The target is an HTH araC/xylS-type domain-containing protein from Bacteroidota.

Target sequence: MLRISTKQSAQNHIQNKVIEMARALLSTSNLSVAEIACQLGFERPQSLNRLFKKKTTISPLEYRDSFN

Starting nanobody, numbered sequentially along the chain: QVQLVESGGGVVQTGDSLMLSCTVSGHVFSTSDLGWFRQTPRKQREFVAAILLITGIPIYGNSVKGRFTVSRDNAKNMVYLRMNSLKPEDTAVYFCAVLQRRFAPVPRAELYDYWGQGTQVTVSS

Predicted starting complex, target first:
């Protein structure tokens, strides 16, 4: 019980930090989504896309475009 | 009750530096992304900078990158905007604002929940 709740909380915290780092890289650099995924430790860009949409409800490219 | 109070605005010359401060109610300060926007009379509010809650990473609008720095003081519930190499184009009313919606796009002014009254910055040529 506690173990499952603690594991989910730790995963959620890590995922939130990773998404914040992605938000920063999307706004401060010209790195492609694939390059950002690699830099953040994702094996494939699709994994970053999926997590980013889950947390932010939009794609990484849509997020970058919000600065226009 | 949520209050945001900006200070530090004024009249300066091209090339000068100025620091703005914003005091934010503690319960929203510690739970929100914090942003700075600016507005001229004929334009919609322009995104200037934000500081992300979880990591403290700053994000800047393209027109201010390399010249402005956003920071926060958690002990004082304050967010700052240091503006270097000021230009006449930086003349505006500057607002601090609170974004409570987790991971919302920080440049989208319409998504911010609370706003200060603003402080005028005027940069003379």

All structures and binding outcomes described here are computed predictions, and none has been measured.

## Design 1

In the binder's CDR2, L52 rests against target E20, I54 against target N16 and E20, and I59 against target A24 and F67. R102 in CDR3 grazes target N16. What does L52G/I54V/I59L/R102P do?

It far outperforms the start in silico, and all four replacements are carried forward. G52 only brushes target E20 and R23, V54 adds target K17, L59 adds target R23, and P102 grazes target K55. Binder P105 gains target I58, while binder F103 and A104 lose their contacts with target R23. Less bulk in CDR2 may let the loop settle against the target helix, but no single replacement can be credited from this comparison.

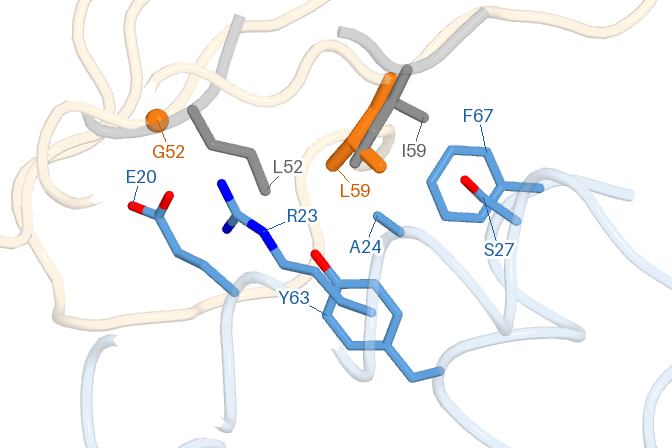
I59L and L52G near target E20, R23, A24 and F67, with old side chains gray, new ones orange and target residues blue. Throughout, dashed lines are the polar contacts of just the one model drawn; the description keeps to bonds found in a majority of the models.

## Design 2

Binder T55 lies against target K17 and E20, hydrogen bonding to E20 through both backbone and side chain. How does T55G fare?

It ranks far worse than the best design so far, and the binder can no longer be placed reliably on the target. Glycine removes the hydroxyl and loosens the backbone, which probably undermines both bonds to the glutamate.

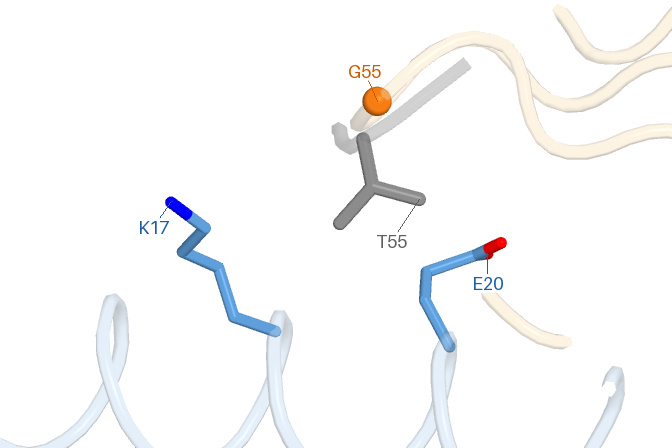
T55G beside target K17 and E20.

## Design 3

Binder I51 grazes target R23, G52 grazes target E20 and R23, and A104 grazes target Y63. L59 sits against target R23, A24 and F67. What follows from I51T/G52P/L59F/A104D?

The set is predicted to be very harmful, leaving no dependable complex. Proline may distort CDR2, or the larger ring and added charge may fit poorly; these effects cannot be separated.

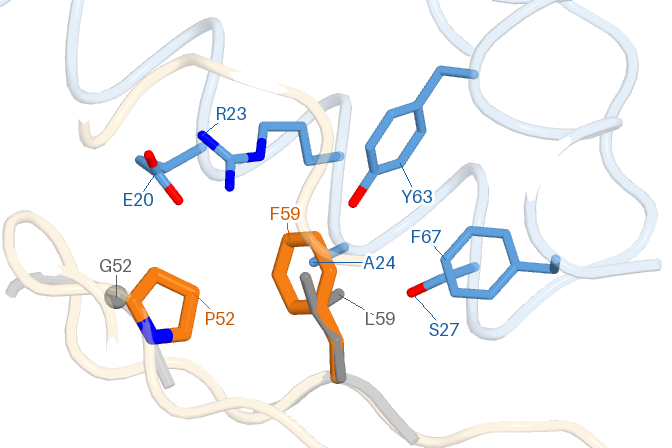
L59F and G52P with target E20, R23, A24 and F67.

## Design 4

In CDR3, binder F103 nestles among target N16, I19, E20, K55 and T56. What happens when F103Y adds a hydroxyl to the ring?

The design ranks better and becomes the best design so far. Y103 hydrogen bonds to target E20 and gains target R23 while giving up K55. Binder D33 no longer sits close to the like-charged target E20, and binder V54 loses target N16. Tyrosine probably suits this site because it keeps the aromatic packing and offers the glutamate a hydrogen bond donor.

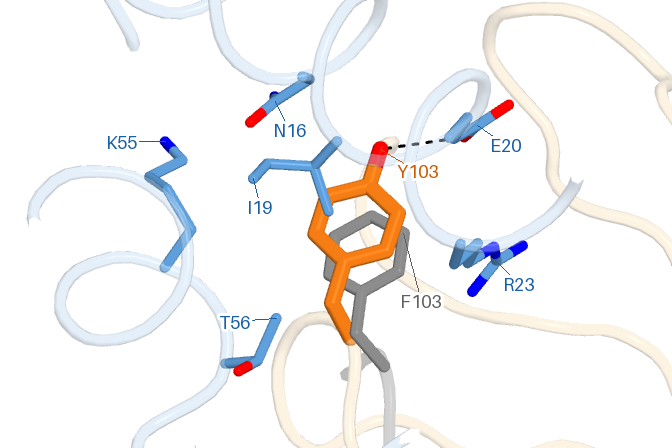
F103Y among target N16, I19, E20, R23, K55 and T56.

## Design 5

Binder P107 leans on target S66 and F67, at the end of a helix. What is the effect of P107D?

It underperforms the best design so far by a wide margin in silico, and no trustworthy binding arrangement emerges. A charged aspartate is likely a poor partner for the phenylalanine ring, and CDR3 may also miss proline's rigidity.

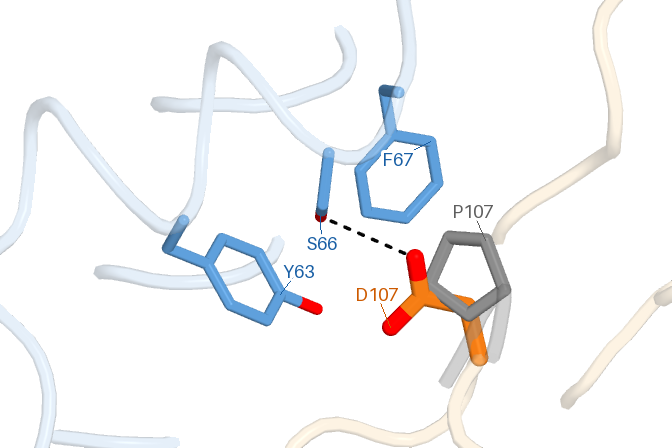
P107D near target Y63, S66 and F67.

## Design 6

Binder A104 makes only glancing contact with target Y63. How does A104P rank?

Far worse than the best design so far, with the binder's position left uncertain. So light a contact does not explain the result. A proline directly before binder P105 may force a backbone shape that displaces the neighboring Y103.

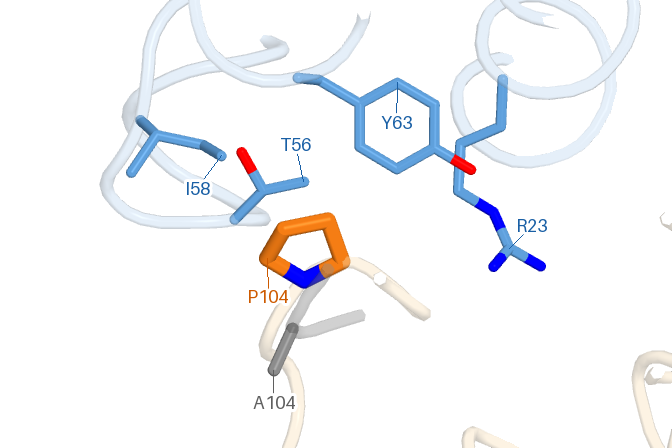
A104P with target R23, T56, I58 and Y63.

## Design 7

Binder V54 contacts target K17 and E20, I57 contacts target M21, and L59 contacts target R23, A24 and F67. R108 skims target S66. What comes of V54T/I57L/L59S/R108E?

Together they are predicted to be very harmful. The binder shifts: T54 adds a hydrogen bond to target E20, L57 adds target A24, S59 keeps only target F67, and E108 has no steady partner. Binder Y60 and N62 gain hydrogen bonds to target S27 and N68, respectively. However, binder Y103 loses target E20 and R23, and binder D33 again approaches E20. The new polar bonds apparently cannot make up for that disruption.

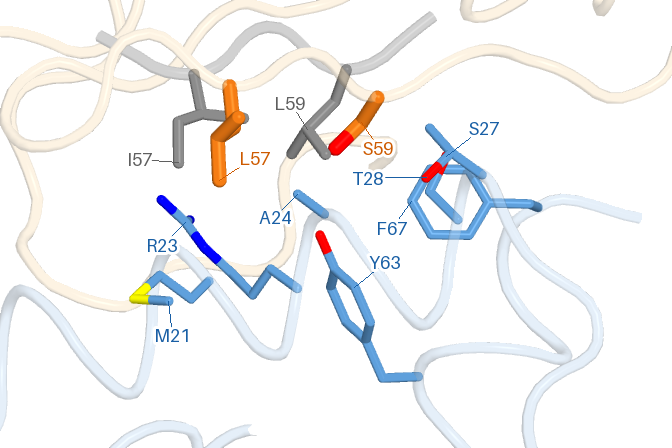
L59S and I57L near target M21, R23, A24 and F67.

## Design 8

Binder T55 touches target K17 and offers its hydroxyl to target E20. With both charges nearby, what does T55D do?

It ranks far below the best design so far and yields no reliable complex. Aspartate might attract the lysine, but it cannot replace the hydroxyl as a donor and probably repels the glutamate. Taken with T55G, this suggests that the side-chain hydrogen bond matters.

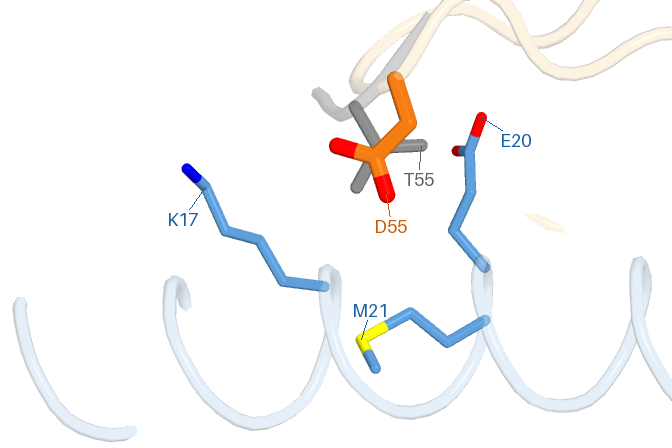
T55D beside target K17, E20 and M21.

## Design 9

Binder L53 rests on target I4, I57 on target M21, V106 on target F67, and P107 on target S66 and F67. How does L53A/I57L/V106A/P107G compare with the best design so far?

It underperforms heavily in silico. L57 adds target A24, but A53, A106 and G107 only skim the target. Binder L59 and Y60 pick up target S27, while binder Y103 loses target E20 and R23 and binder D33 moves near E20. As in design 7, trimming nonpolar side chains may let the binder slide out of its favored position.

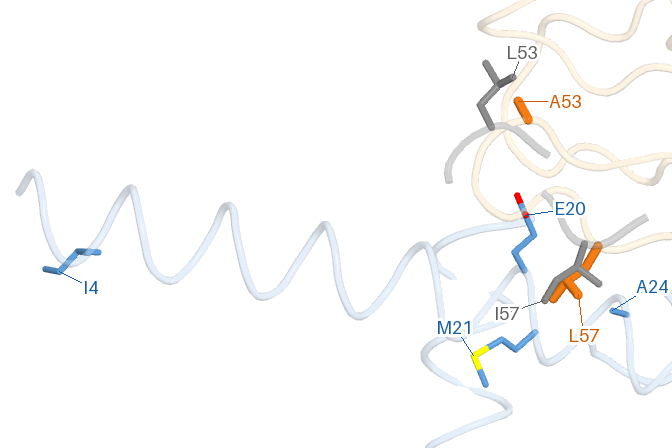
I57L and L53A with target I4, E20, M21 and A24.

## Design 10

Binder G52 has only faint contact with target E20 and R23. What happens when G52L restores the starting residue?

The reversal is predicted to be very harmful, and the binder finds no convincing placement. Glycine's value may lie in the room it leaves or the backbone shape it allows. Leucine did contact target E20 in the starting design, so its fit probably depends on the surrounding replacements.

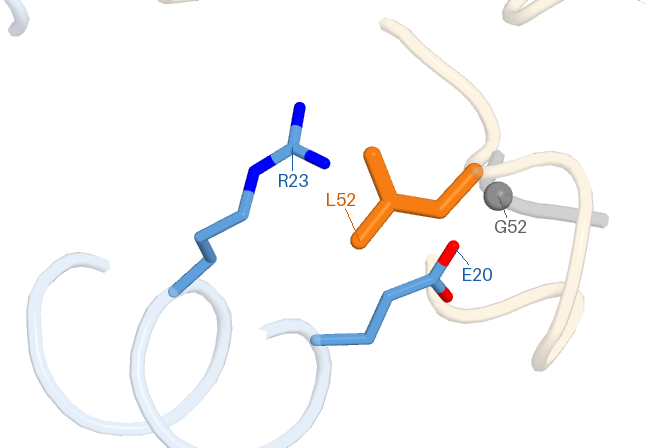
G52L beside target E20 and R23.

## Design 11

Binder G52 brushes target E20 and R23, and P102 brushes target K55 and T56. L59 meets target R23, A24 and F67, and P107 meets target S66 and F67. Where does G52K/L59I/P102Q/P107F rank?

It ranks far worse than the best design so far, and its contacts cannot be assigned with confidence. Crowding by lysine would agree with G52L, though removing two prolines may also unsettle CDR3.

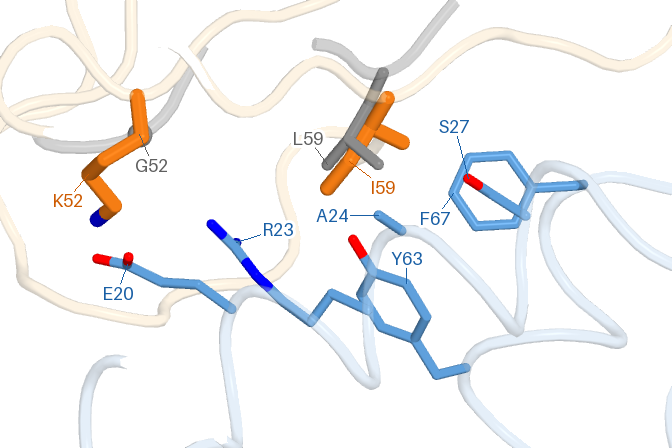
L59I and G52K near target E20, R23, A24 and F67.

## Design 12

In CDR1, binder V28 lies against target L2 and I4 and pairs its backbone with target R3 and S5. L53 also touches target I4, L59 touches target R23, A24 and F67, and V106 shares that F67. What does V28N/L53F/L59V/V106M do?

In silico it greatly underperforms the best design so far, without a credible complex. Polar asparagine may suit the target's nonpolar strand poorly, but the other three replacements change side-chain shape and could contribute as much.

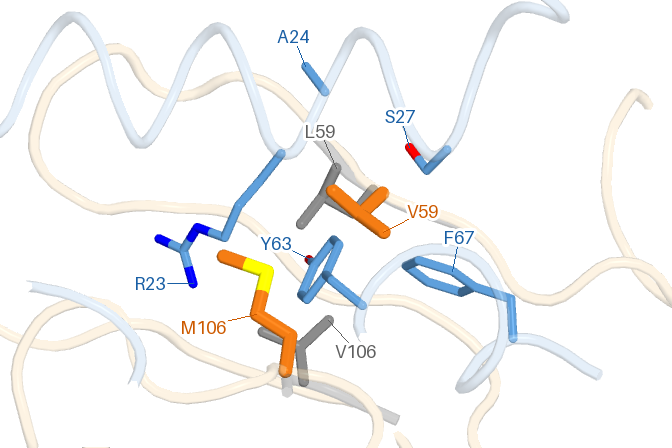
L59V and V106M with target R23, A24, Y63 and F67.

## Design 13

Binder L53 makes a nonpolar contact with I4 on the target's N-terminal strand. How does L53K fare?

This replacement is predicted to be very harmful, and no binding geometry is well supported. The likely cost is putting a charged group where leucine covers the target's isoleucine.

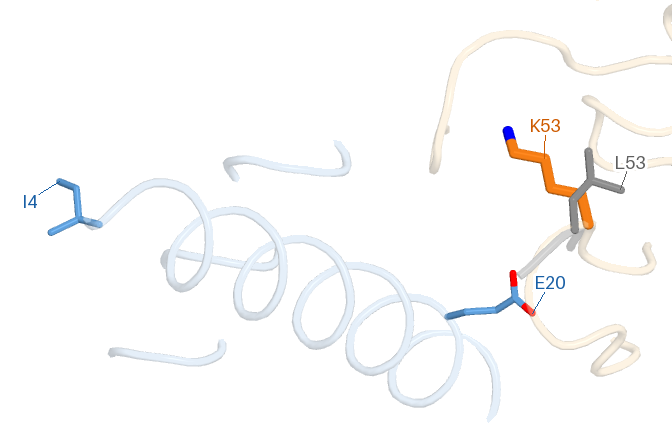
L53K near target I4 and E20.

## Design 14

Binder V54 fits against target K17 and E20, with a backbone hydrogen bond to E20. What is the result of V54Y?

The design ranks far worse than the best design so far and cannot be positioned reliably. Both isoleucine and valine fit here in the modelled complexes, so the aromatic ring may be too large to let the backbone reach the glutamate.

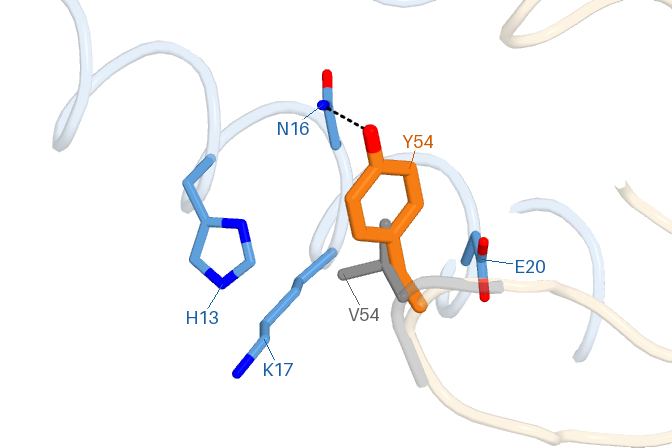
V54Y with target H13, N16, K17 and E20.

## Design 15

Binder T55 hydrogen bonds to target E20, and L59 contacts target R23, A24 and F67. P105 rests on target I58 and Y63, and P107 on target S66 and F67. What follows from T55L/L59F/P105I/P107R?

A large drop follows: it underperforms the best design so far in silico, with no dependable interface. Losing the threonine hydroxyl and P107 echoes earlier single replacements, although the blame here cannot be divided.

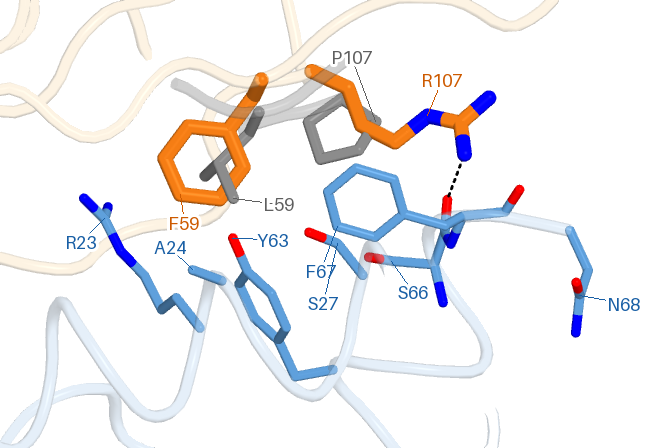
L59F and P107R near target R23, A24, S66 and F67.

## Design 16

Binder G26 pairs its backbone with target M1 and R3, as S30 does with target S5. D33 forms a salt bridge with target R23, and Y103 sits among target N16, I19, E20, R23 and T56. How does G26L/S30Q/D33E/Y103Q do?

The combination is predicted to be very harmful, and the complex is left unresolved. Glutamine can hydrogen bond but lacks tyrosine's broad ring, while the CDR1 replacements may disturb the strand pairing or the salt bridge.

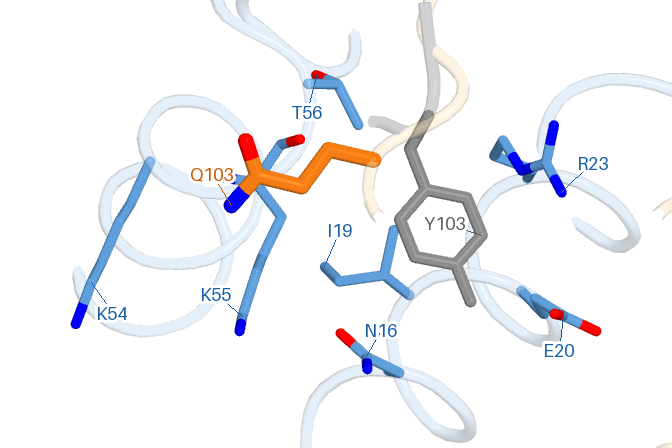
Y103Q among target N16, I19, E20, R23 and T56.

## Design 17

Binder A104, between Y103 and P105, just reaches target Y63. What does the modest enlargement A104V do?

It ranks far worse than the best design so far, giving no reliable new contacts to inspect. Since proline fares similarly, this position may need a small residue that leaves the loop's shape undisturbed.

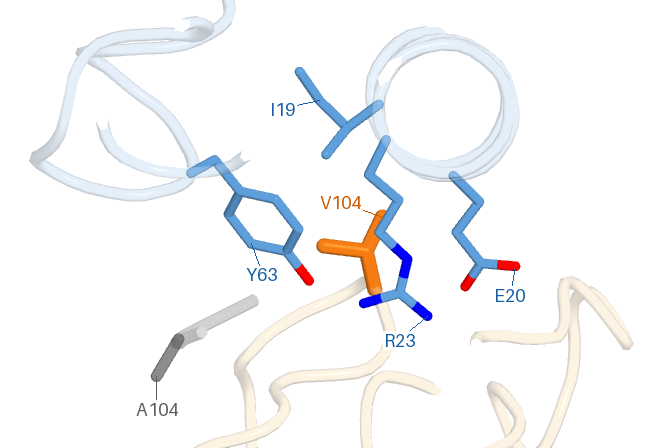
A104V laid onto the earlier design's pose, with target I19, E20, R23 and Y63.

## Design 18

Binder G26 bonds to the backbone of target M1 and R3, and L53 covers target I4. V54 meets target K17 and E20, and P107 meets target S66 and F67. What comes of G26I/L53A/V54S/P107S?

It strongly underperforms the best design so far in silico, and its placement is uncertain. Three nonpolar contacts probably shrink at once while isoleucine constrains CDR1, but no one cause is isolated.

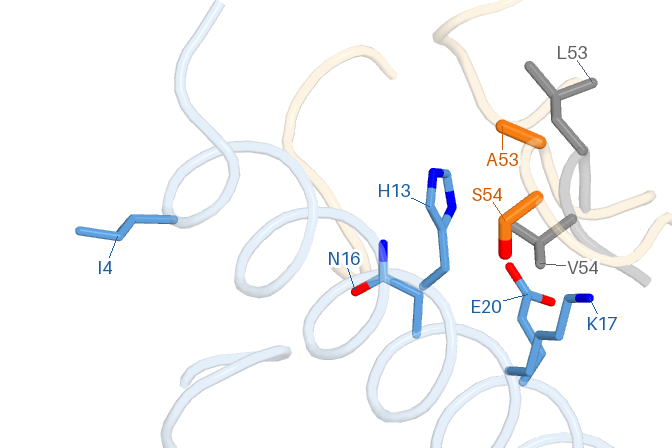
V54S and L53A near target I4, N16, K17 and E20.

## Design 19

Binder F29 grazes target I4 and S5, V54 contacts target K17 and E20, and V106 contacts target F67. Y103 lies among target N16, I19, R23 and T56 and hydrogen bonds to target E20. Where does F29Y/V54G/Y103M/V106N rank?

Far below the best design so far, with no trustworthy complex. Methionine cannot supply tyrosine's hydroxyl, and replacing both valines likely weakens packing; any of the four changes may contribute.

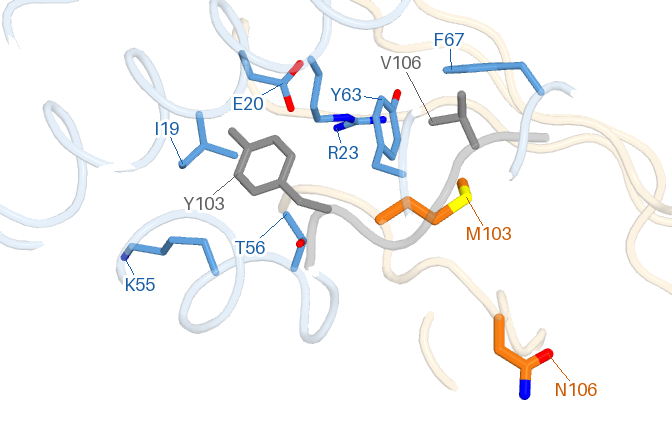
Y103M and V106N with target I19, E20, R23, Y63 and F67.

## The overall best design

Design 4 is the overall best. It carries L52G/I54V/I59L/R102P/F103Y, ranks far better than the start, and has a confidently predicted interface.

Its sequence: QVQLVESGGGVVQTGDSLMLSCTVSGHVFSTSDLGWFRQTPRKQREFVAAIGLVTGIPLYGNSVKGRFTVSRDNAKNMVYLRMNSLKPEDTAVYFCAVLQRPYAPVPRAELYDYWGQGTQVTVSS

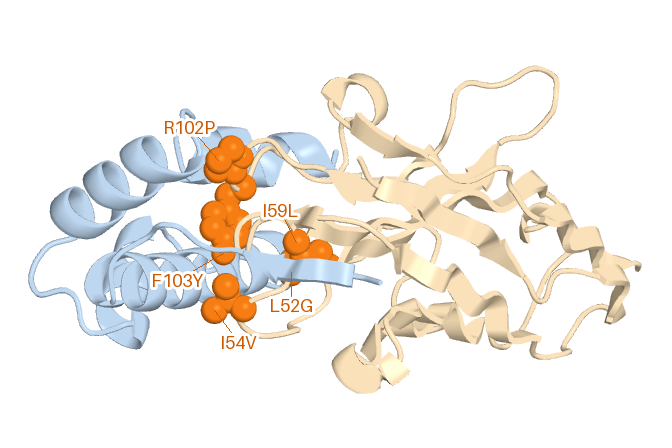
The whole final complex, with the target pale blue, the binder pale orange and side chains that differ from the start as orange spheres.

## What this target wants

The predictions favor a binder organized around target E20 and R23. The glutamate takes hydrogen bonds from the side chains of binder T55 and Y103 and from the CDR2 backbone, while the arginine pairs with binder D33. Nearby, the favored binder residues are compact: glycine at 52, valine at 54 and alanine at 104.

Nonpolar contacts surround this center. Binder F47, L59, V106 and P107 gather around target F67, binder P105 covers target I58 and Y63, and binder I57 meets target M21. The backbones of binder G26, V28 and S30 pair with the target's N-terminal strand, whose I4 is covered by binder V28 and L53. Several of these roles rest on modelled contacts and grouped replacements, so their exact side-chain preferences remain open.

The predictions argue against removing the hydroxyl at binder position 55, adding charge at 53, 55 or 107, and enlarging 52, 54 or 104, even where the existing residue hardly reaches the target.